The binder covers a patch at the C-terminal end of a bacterial putative pterin-4-alpha-carbinolamine dehydratase, where a helix gives way to a tail rich in leucine and aromatic residues. The binder is a nanobody, numbered sequentially along its chain rather than by an antibody scheme.

Target: MSNLSDKKCIPCHDKSIRPLSSDKVSELLTEVRGWSIVPGGQKIEKQWIVKDFVTAVKFLNEITDVAEEEGHHPDILIENFNHVKVMFYTHNVGGLTENDFIMAAKVDKLFLWNR

Starting design: QVQLVESGGGSVQAGGSLRLSCAASGRTSSIVAMAWFRQAPGKERENVAVILLRSGTTYYAESVKGRFTISRDNAKNTVYLQMNSLKPEDTAVYYCAALDKDGDLTNDEEDYAYWGQGTQVTVSS

Structure prediction before any mutation:
């Protein structure tokens, strides 16, 4: 039973990195609950609505620590003061790699103090 | 199922200390965090402290930071709440709760799958 959140990201400059097949994307997507494919098929995203702006910023800081540790960074948006959107994709390949799903799983393991 | 049993409640003068315990039993491998909540008369139940069982990372409500400490016994499925510098405002029923591995990792009571029956803490002036 593989756990994505325990895996390590492969450096994105590795020349062997290629976009995942649609079959593999579908498989990995079942392992990260609440994440969906952005129209166009090149990114995955998830949204949270938190209690206030401070909570959103604290959550963003927790994500930052994971992203720096793994060397794979999201697009992050805080809008309407308490809506947090996180997107992963692998820019160098113009699509999705296992790294994007590893990061999604790690973000899902972060604790959210929302109340 | 997971069973949670609190103990250690009681009455104490303001400025005093109490230590609450919560023992988990049953399918404890499925829980990923344990927490203390409290409910004062006429108030909504609120999260006081959380400990993540894998990492040992702790989180606190602002109202108790510096006064309360959540901790765990690594050899047992037991968590503690050390409550120091108690105030009358801390008077409440204190509940132990646990997050299941399939739930969201938050401090929202709706995300906690397992609950103890509560223990009364009364702080008199």
């Amino acid at each position: 039973m593989s756990n994505l959140s325990d895996k390590k990201c492969i450096p994105c400059h590795d020349k062997s990195i290629r976009p995942l097949s649609s079959d593999k994307v579908s498989e990995l997507l079942t392992e990260v609950r609440g994440w969906s494919i952005v129209p166009g098929g090149q990114k995955i995203e998830k949204q949270w609505i938190v209690k206030d702006f401070v909570t959103a910023v604290k959550f963003l800081n927790e994500i930052t620590d994971v992203a720096e540790e793994e060397g794979h960074h999201p697009d992050i948006l805080i809008e309407n003061f308490n809506h947090v959107k996180v997107m992963f994709y692998t820019h160098n390949v113009g699509g999705l790699t296992e790294n994007d799903f590893i990061m999604a799983a790690k973000v899902d393991k972060l604790f959210l103090w929302n109340r | 199922q997971v069973q949670l049993v609190e103990s250690g409640g009681g009455s104490v003068q303001a400025g005093g200390s109490l230590r609450l315990s919560c023992a988990a039993s049953g399918r404890t491998s499925s829980i990923v965090a344990m927490a203390w909540f409290r409910q004062a008369p006429g108030k909504e139940r609120e999260n006081v402290a959380v400990i993540l069982l894998r990492s040992g990372t702790t989180y606190y409500a602002e109202s108790v930071k510096g006064r309360f400490t959540i901790s765990r016994d690594n050899a047992k499925n037991t968590v503690y709440l050390q409550m120091n510098s108690l105030k009358p405002e801390d008077t409440a029923v204190y509940y132990c709760a646990a997050l299941d591995k399939d739930g969201d990792l938050t401090n929202d009571e709706e995300d906690y799958a397992y609950w103890g029956q509560g223990t009364q803490v009364t702080v008199s002036s």

At the start, binder V50, L52 and Y59 in CDR2 lie against target F111, while V50, Y59 and framework residues N47 and A61 meet target W113. CDR3 residues 105 to 108 follow the target from K109 to R115. Every structure and every effect on binding here is a computational prediction, not a measurement.

## Variant 1

What happens when CDR3 residue 105 becomes aromatic, through L105F?

The variant ranks better and becomes the working design. Like the leucine, the phenylalanine rests against target K109, L110 and F111 and forms a backbone hydrogen bond with target L112. The larger ring may cover this patch more fully, though the unchanged contacts do not establish that.

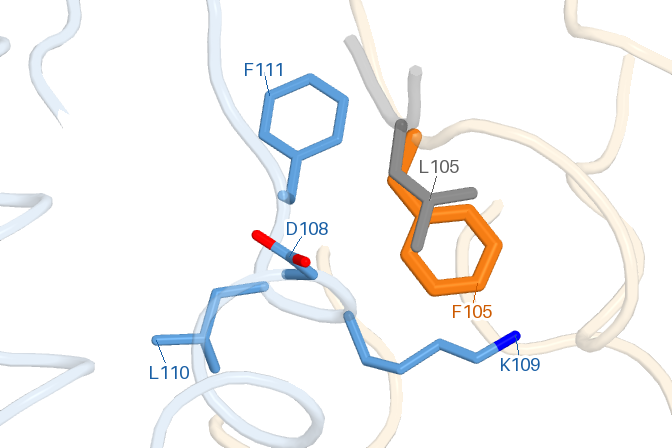
L105F beside target D108, K109, L110 and F111, with the old side chain gray, the new one orange and the target residues blue. Only one of the repeated predictions is pictured each time, with dashes for its possible hydrogen bonds; the text follows the consensus of the predictions, so the two can differ.

## Variant 2

How do two CDR3 edits, D100S and F105Q, fare together?

They are predicted to be very harmful, and neither is kept. Binder D100 has no stable contact to lose, whereas F105 lies against target K109 to F111. The variant cannot be placed reliably on the target, so the cause remains open.

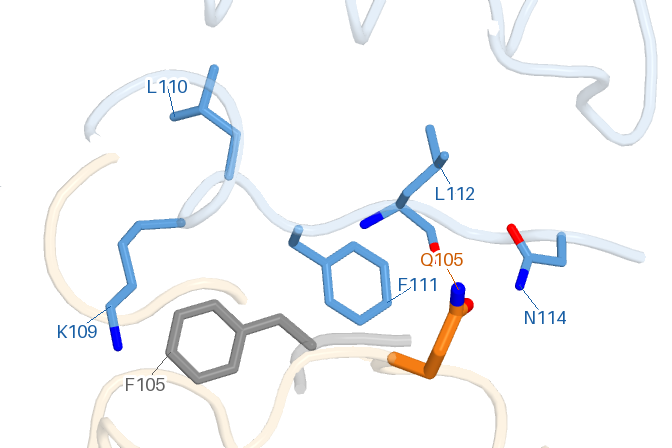
F105Q, laid onto the earlier design's pose, near target K109, L110, F111, L112 and N114.

## Variant 3

What if F105Q is paired with the neighboring edit D104I?

This pair is computed to be favorable, and both edits enter the working design. Q105 keeps the contact with target F111 and the backbone bond to L112, and trades packing against K109 and L110 for a hydrogen bond to the K109 backbone. An amide can pair with exposed backbone in a way a phenyl ring cannot. Binder residue 104 has no lasting contact before or after, but neither edit can be credited alone.

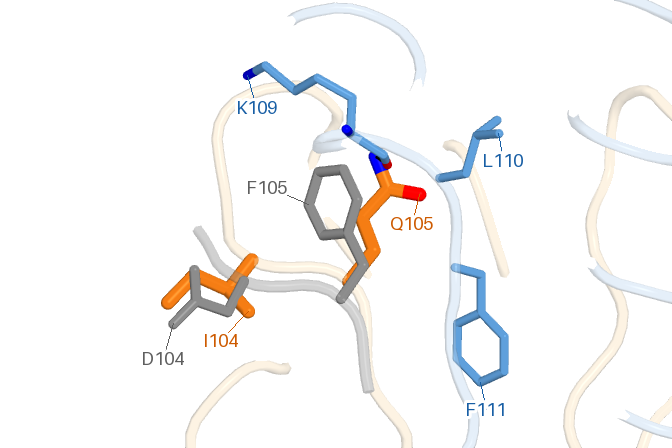
F105Q and D104I with target K109, L110 and F111.

## Variant 4

What comes of combining D100S with N107P in CDR3?

The combination ranks better and is carried forward. Binder N107 touches target W113 and hydrogen bonds to the N114 backbone, whereas P107 lies against target F111. Binder Q105 also shifts, leaving target K109 and F111 to hydrogen bond with W48 and the V107 backbone and rest against D108.

Proline restricts the backbone and may settle the loop in this arrangement, although its effect is not isolated from that of S100, which has no steady contact. D100S and F105Q, harmful together in variant 2, now coexist, so their effect appears to depend on the rest of the loop.

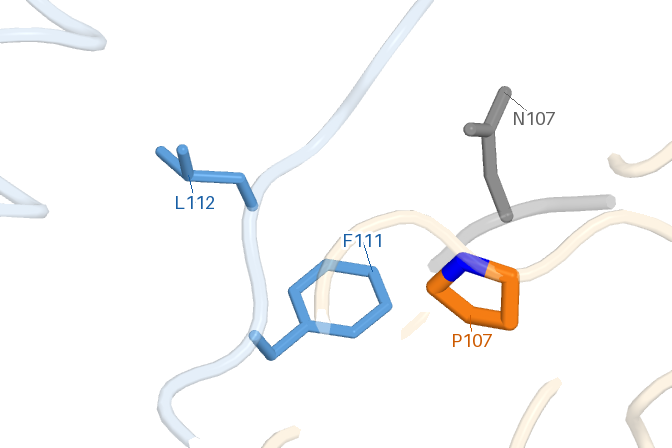
N107P near target F111 and L112, with the old binder laid onto the new pose.

## Variant 5

How does CDR2 respond to two larger side chains, V50W and T57H?

The variant ranks far worse and is dropped. In the working design, V50 sits against target F111 and W113, and T57 touches target K58 and hydrogen bonds to target E62. No dependable binding arrangement emerges with the edits. Crowding is plausible, but either edit could be responsible.

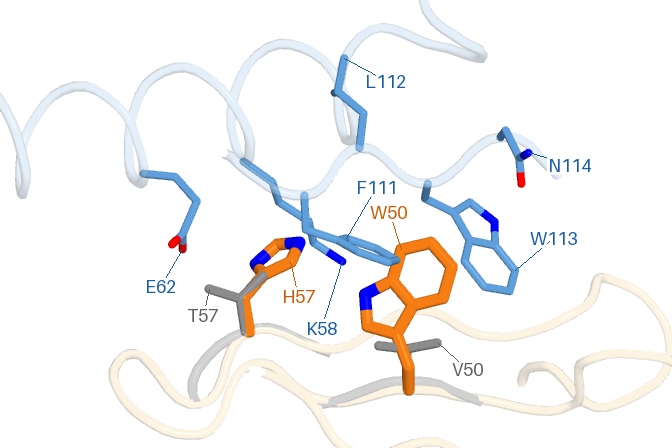
T57H and V50W, laid onto the earlier pose, near target K58, E62, F111 and W113.

## Variant 6

What does Y59I do on its own in CDR2?

It is computed to be strongly unfavorable, so the tyrosine stays. Binder Y59 spans target K58, F111 and W113, and with isoleucine the binder's placement becomes uncertain. A short, branched side chain probably cannot replace a flat ring against two aromatic residues and a lysine's long chain.

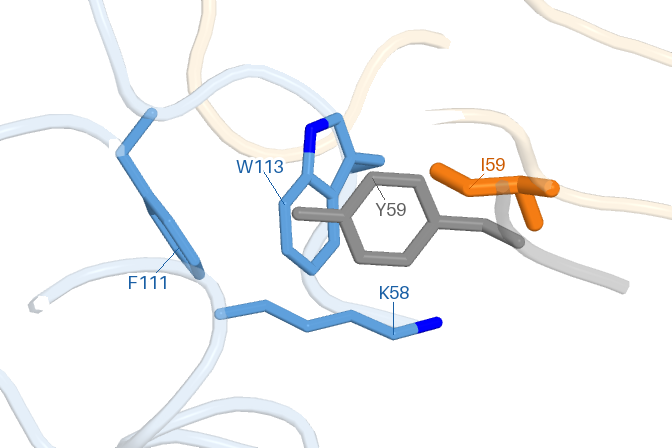
Y59I with target K58, F111 and W113.

## Variant 7

What is the effect of Y59W in CDR2 together with Q105I in CDR3?

The pair is predicted to be very harmful and is set aside. Isoleucine has no side-chain counterpart to the hydrogen bonds that Q105 makes with target W48 and the backbone of V107 and L110. Tryptophan meanwhile enlarges the ring facing target K58, F111 and W113. The variant has no reliable pose, and both changes may contribute.

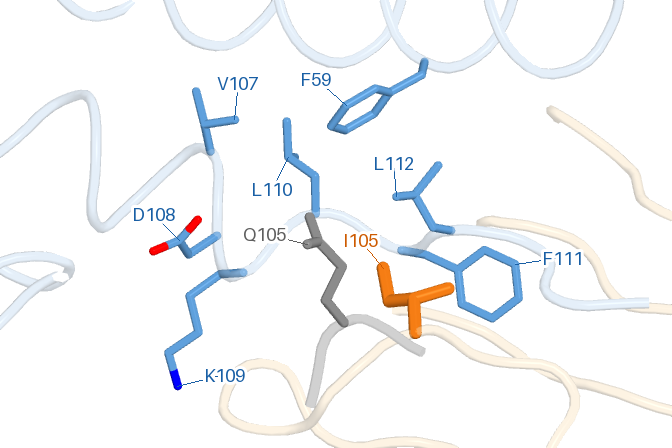
Q105I, laid onto the earlier pose, near target F59 and V107 through L112.

## Variant 8

Where do the CDR2 edits R54Y and Y59F leave the design?

It ranks far worse, and neither edit is retained. Binder R54 only grazes target D65, V66 and E69, though its positive charge may suit that acidic stretch. Y59F removes just the hydroxyl from the ring against target K58, F111 and W113. The complex is too uncertain to show new contacts, and this variant alone cannot separate the edits.

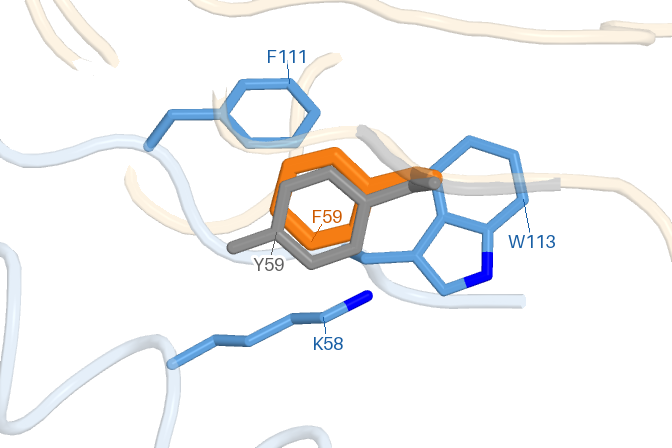
Y59F, laid onto the earlier pose, beside target K58, F111 and W113.

## Variant 9

What follows from making a CDR2 threonine hydrophobic with T58I?

The edit is computed to be unfavorable and is not kept. Binder residue 58 hydrogen bonds to target K58 through its own backbone, with either side chain. The contacts do not explain the loss.

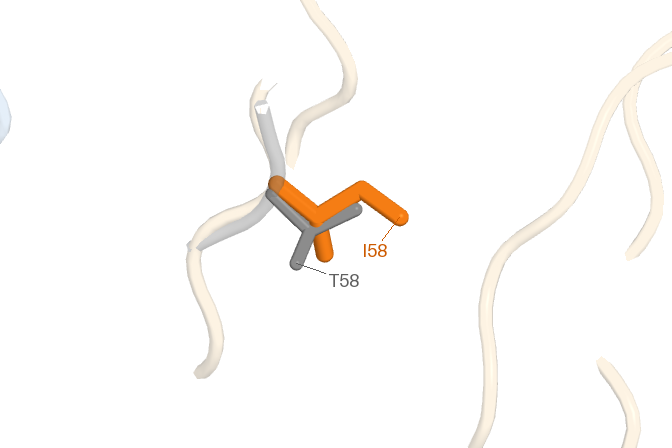
T58I, with no target residue close enough to be drawn.

## Variant 10

How does Y59F fare alongside G103N in CDR3?

The pair is predicted to be harmless, ranking about level with the working design, which stays as it is. Binder F59 keeps the tyrosine's contacts with target K58, F111 and W113. Where G103 only brushes target K109, N103 hydrogen bonds to its backbone. The tyrosine hydroxyl thus seems dispensable, which points toward R54Y in variant 8, unless G103N is offsetting a cost here.

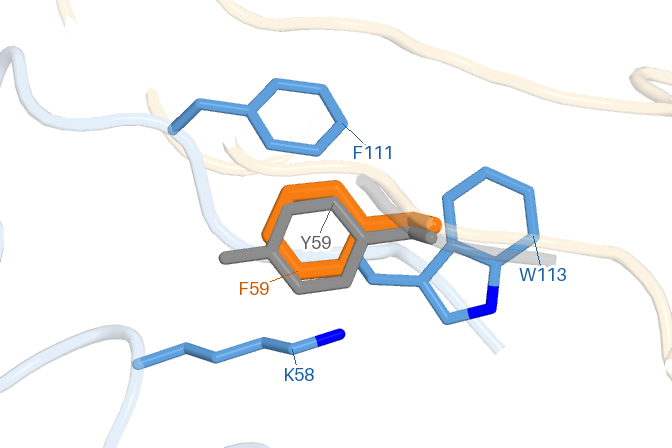
Y59F with target K58, F111 and W113.

## Variant 11

What about leucine at the same CDR2 position, Y59L?

This single edit ranks far worse and is discarded. L59 still touches target F111 and W113 but no longer reaches target K58. Hydrophobic character alone appears insufficient without the ring's reach and flat face.

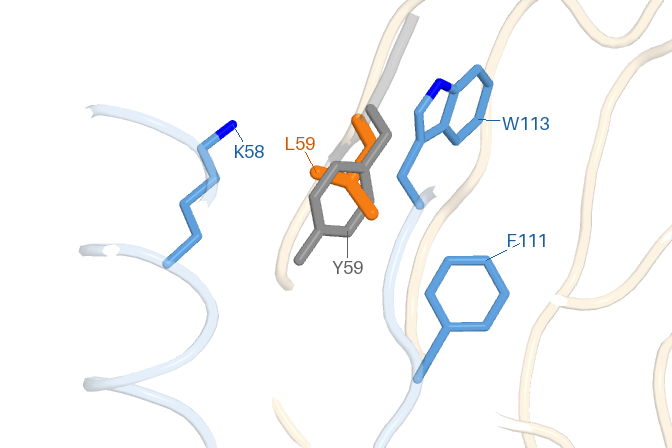
Y59L with target K58, F111 and W113.

## Variant 12

What results when T57W in CDR2 accompanies Q105I in CDR3?

The result is computed to be strongly unfavorable, and the working design stands. Both edits replace polar side chains that make hydrogen bonds, T57 with target E62 and Q105 with target W48 and nearby backbone. Losing these may be why no convincing complex forms, though the tryptophan's bulk could also matter.

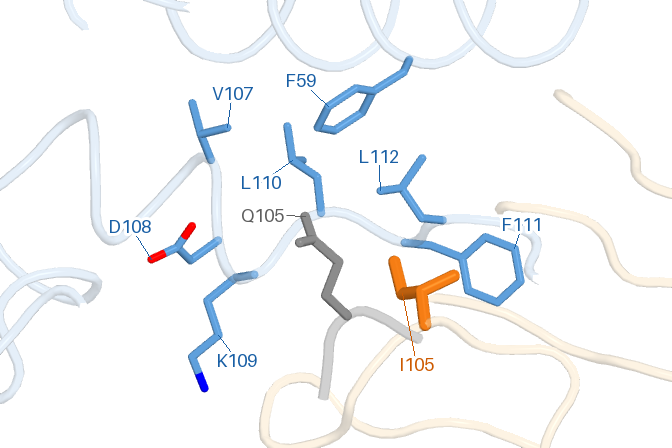
Q105I, laid onto the earlier pose, with target F59 and V107 through L112.

## Variant 13

How do T58N in CDR2 and Y112L in CDR3 affect the design?

Together they are predicted to be very harmful and are left behind. Binder T58 meets target K58 through a backbone bond, and Y112 only skims target F111. Such modest contacts do not explain why the variant loses a well-defined pose.

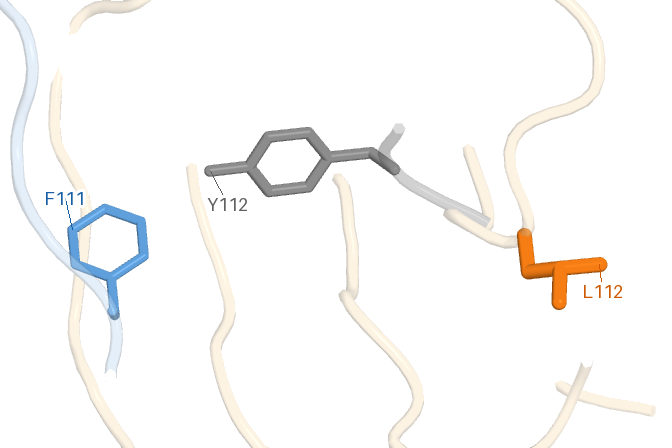
Y112L, laid onto the earlier pose, near target F111.

## Variant 14

What happens when that CDR3 tyrosine changes alone, as Y112V?

The variant ranks far worse, so Y112 remains. Although the tyrosine has only a glancing contact with target F111, the binder cannot be placed with confidence once valine replaces it. The ring may support the shape of CDR3, which would also fit variant 13.

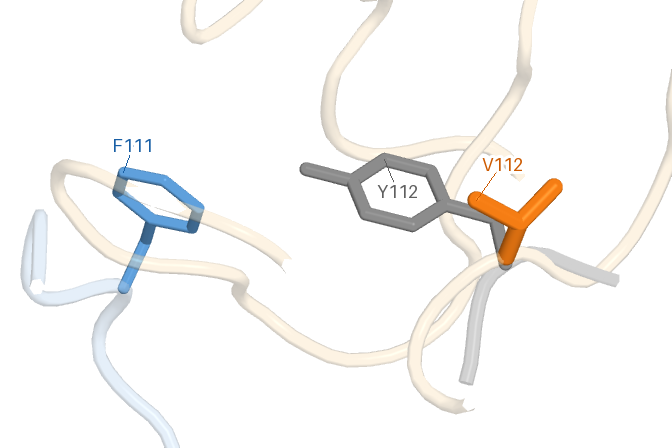
Y112V, laid onto the earlier pose, near target F111.

## Variant 15

What do V50K and Y59V do to the CDR2 surface?

They are computed to be highly unfavorable and are not adopted. Both original residues lie against target F111 and W113, and Y59 also reaches target K58. Lysine brings a charge to this hydrophobic patch while valine removes a ring, and either could account for the lack of a reliable pose.

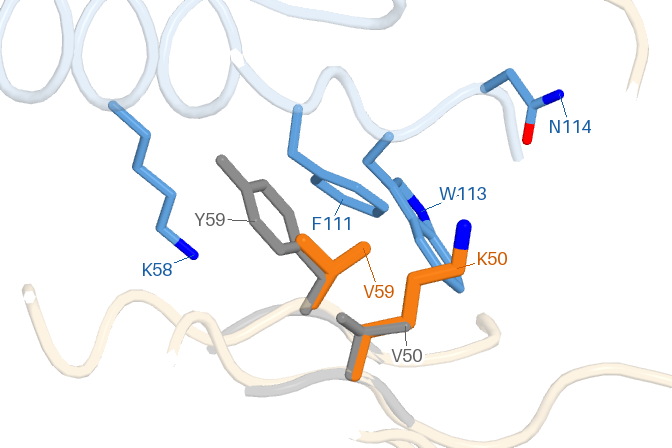
Y59V and V50K, laid onto the earlier pose, near target K58, F111, W113 and N114.

## Variant 16

How does Y59W perform without a second edit?

It is predicted to be very harmful, leaving the working design unchanged. W59 holds on to target W113 but loses K58 and F111. Target R115 gains a hydrogen bond from the binder's P107 backbone and a salt bridge with binder D108, yet these do not compensate. The site appears sensitive to ring size as well as aromatic character.

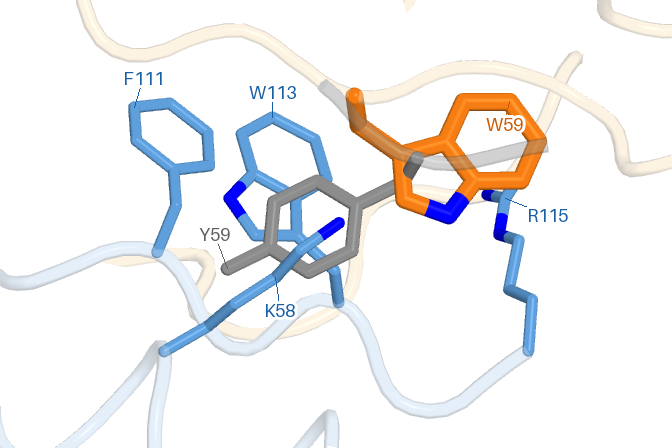
Y59W with target K58, F111, W113 and R115.

## The final design and what the target favors

The best design is variant 4, which carries D100S, D104I, L105Q and N107P relative to the start. It ranks far better than the starting design, and its interface is predicted with moderate confidence.

Final design: QVQLVESGGGSVQAGGSLRLSCAASGRTSSIVAMAWFRQAPGKERENVAVILLRSGTTYYAESVKGRFTISRDNAKNTVYLQMNSLKPEDTAVYYCAALSKDGIQTPDEEDYAYWGQGTQVTVSS

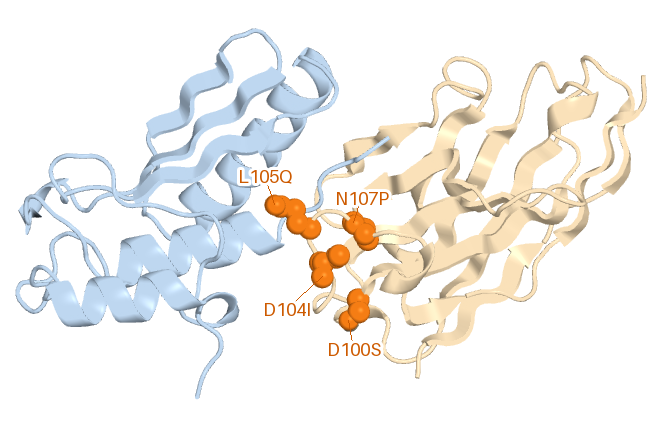
The whole final complex, with the target pale blue, the binder pale orange and the side chains that differ from the start as orange spheres.

The predictions favor a hydrophobic surface around target F111 and W113, built from binder V50, L52, Y59 and P107, with N47 alongside. Binder position 59 does best with a single six-membered ring that also reaches target K58: tyrosine, or apparently phenylalanine.

Polar contacts flank this core. In the final loop, glutamine at binder position 105 hydrogen bonds to target W48 and the V107 and L110 backbone, while its own backbone pairs with target L112. The small hydroxyl residues S55 and T57 of the binder bond to target E62.

The predictions argue against aliphatic residues or tryptophan at binder position 59, isoleucine at 58, and small aliphatic replacements for Y112. Less directly, since these edits come only in pairs, they also disfavor bulk or charge at 50, large rings at 57, tyrosine in place of R54, and isoleucine at 105.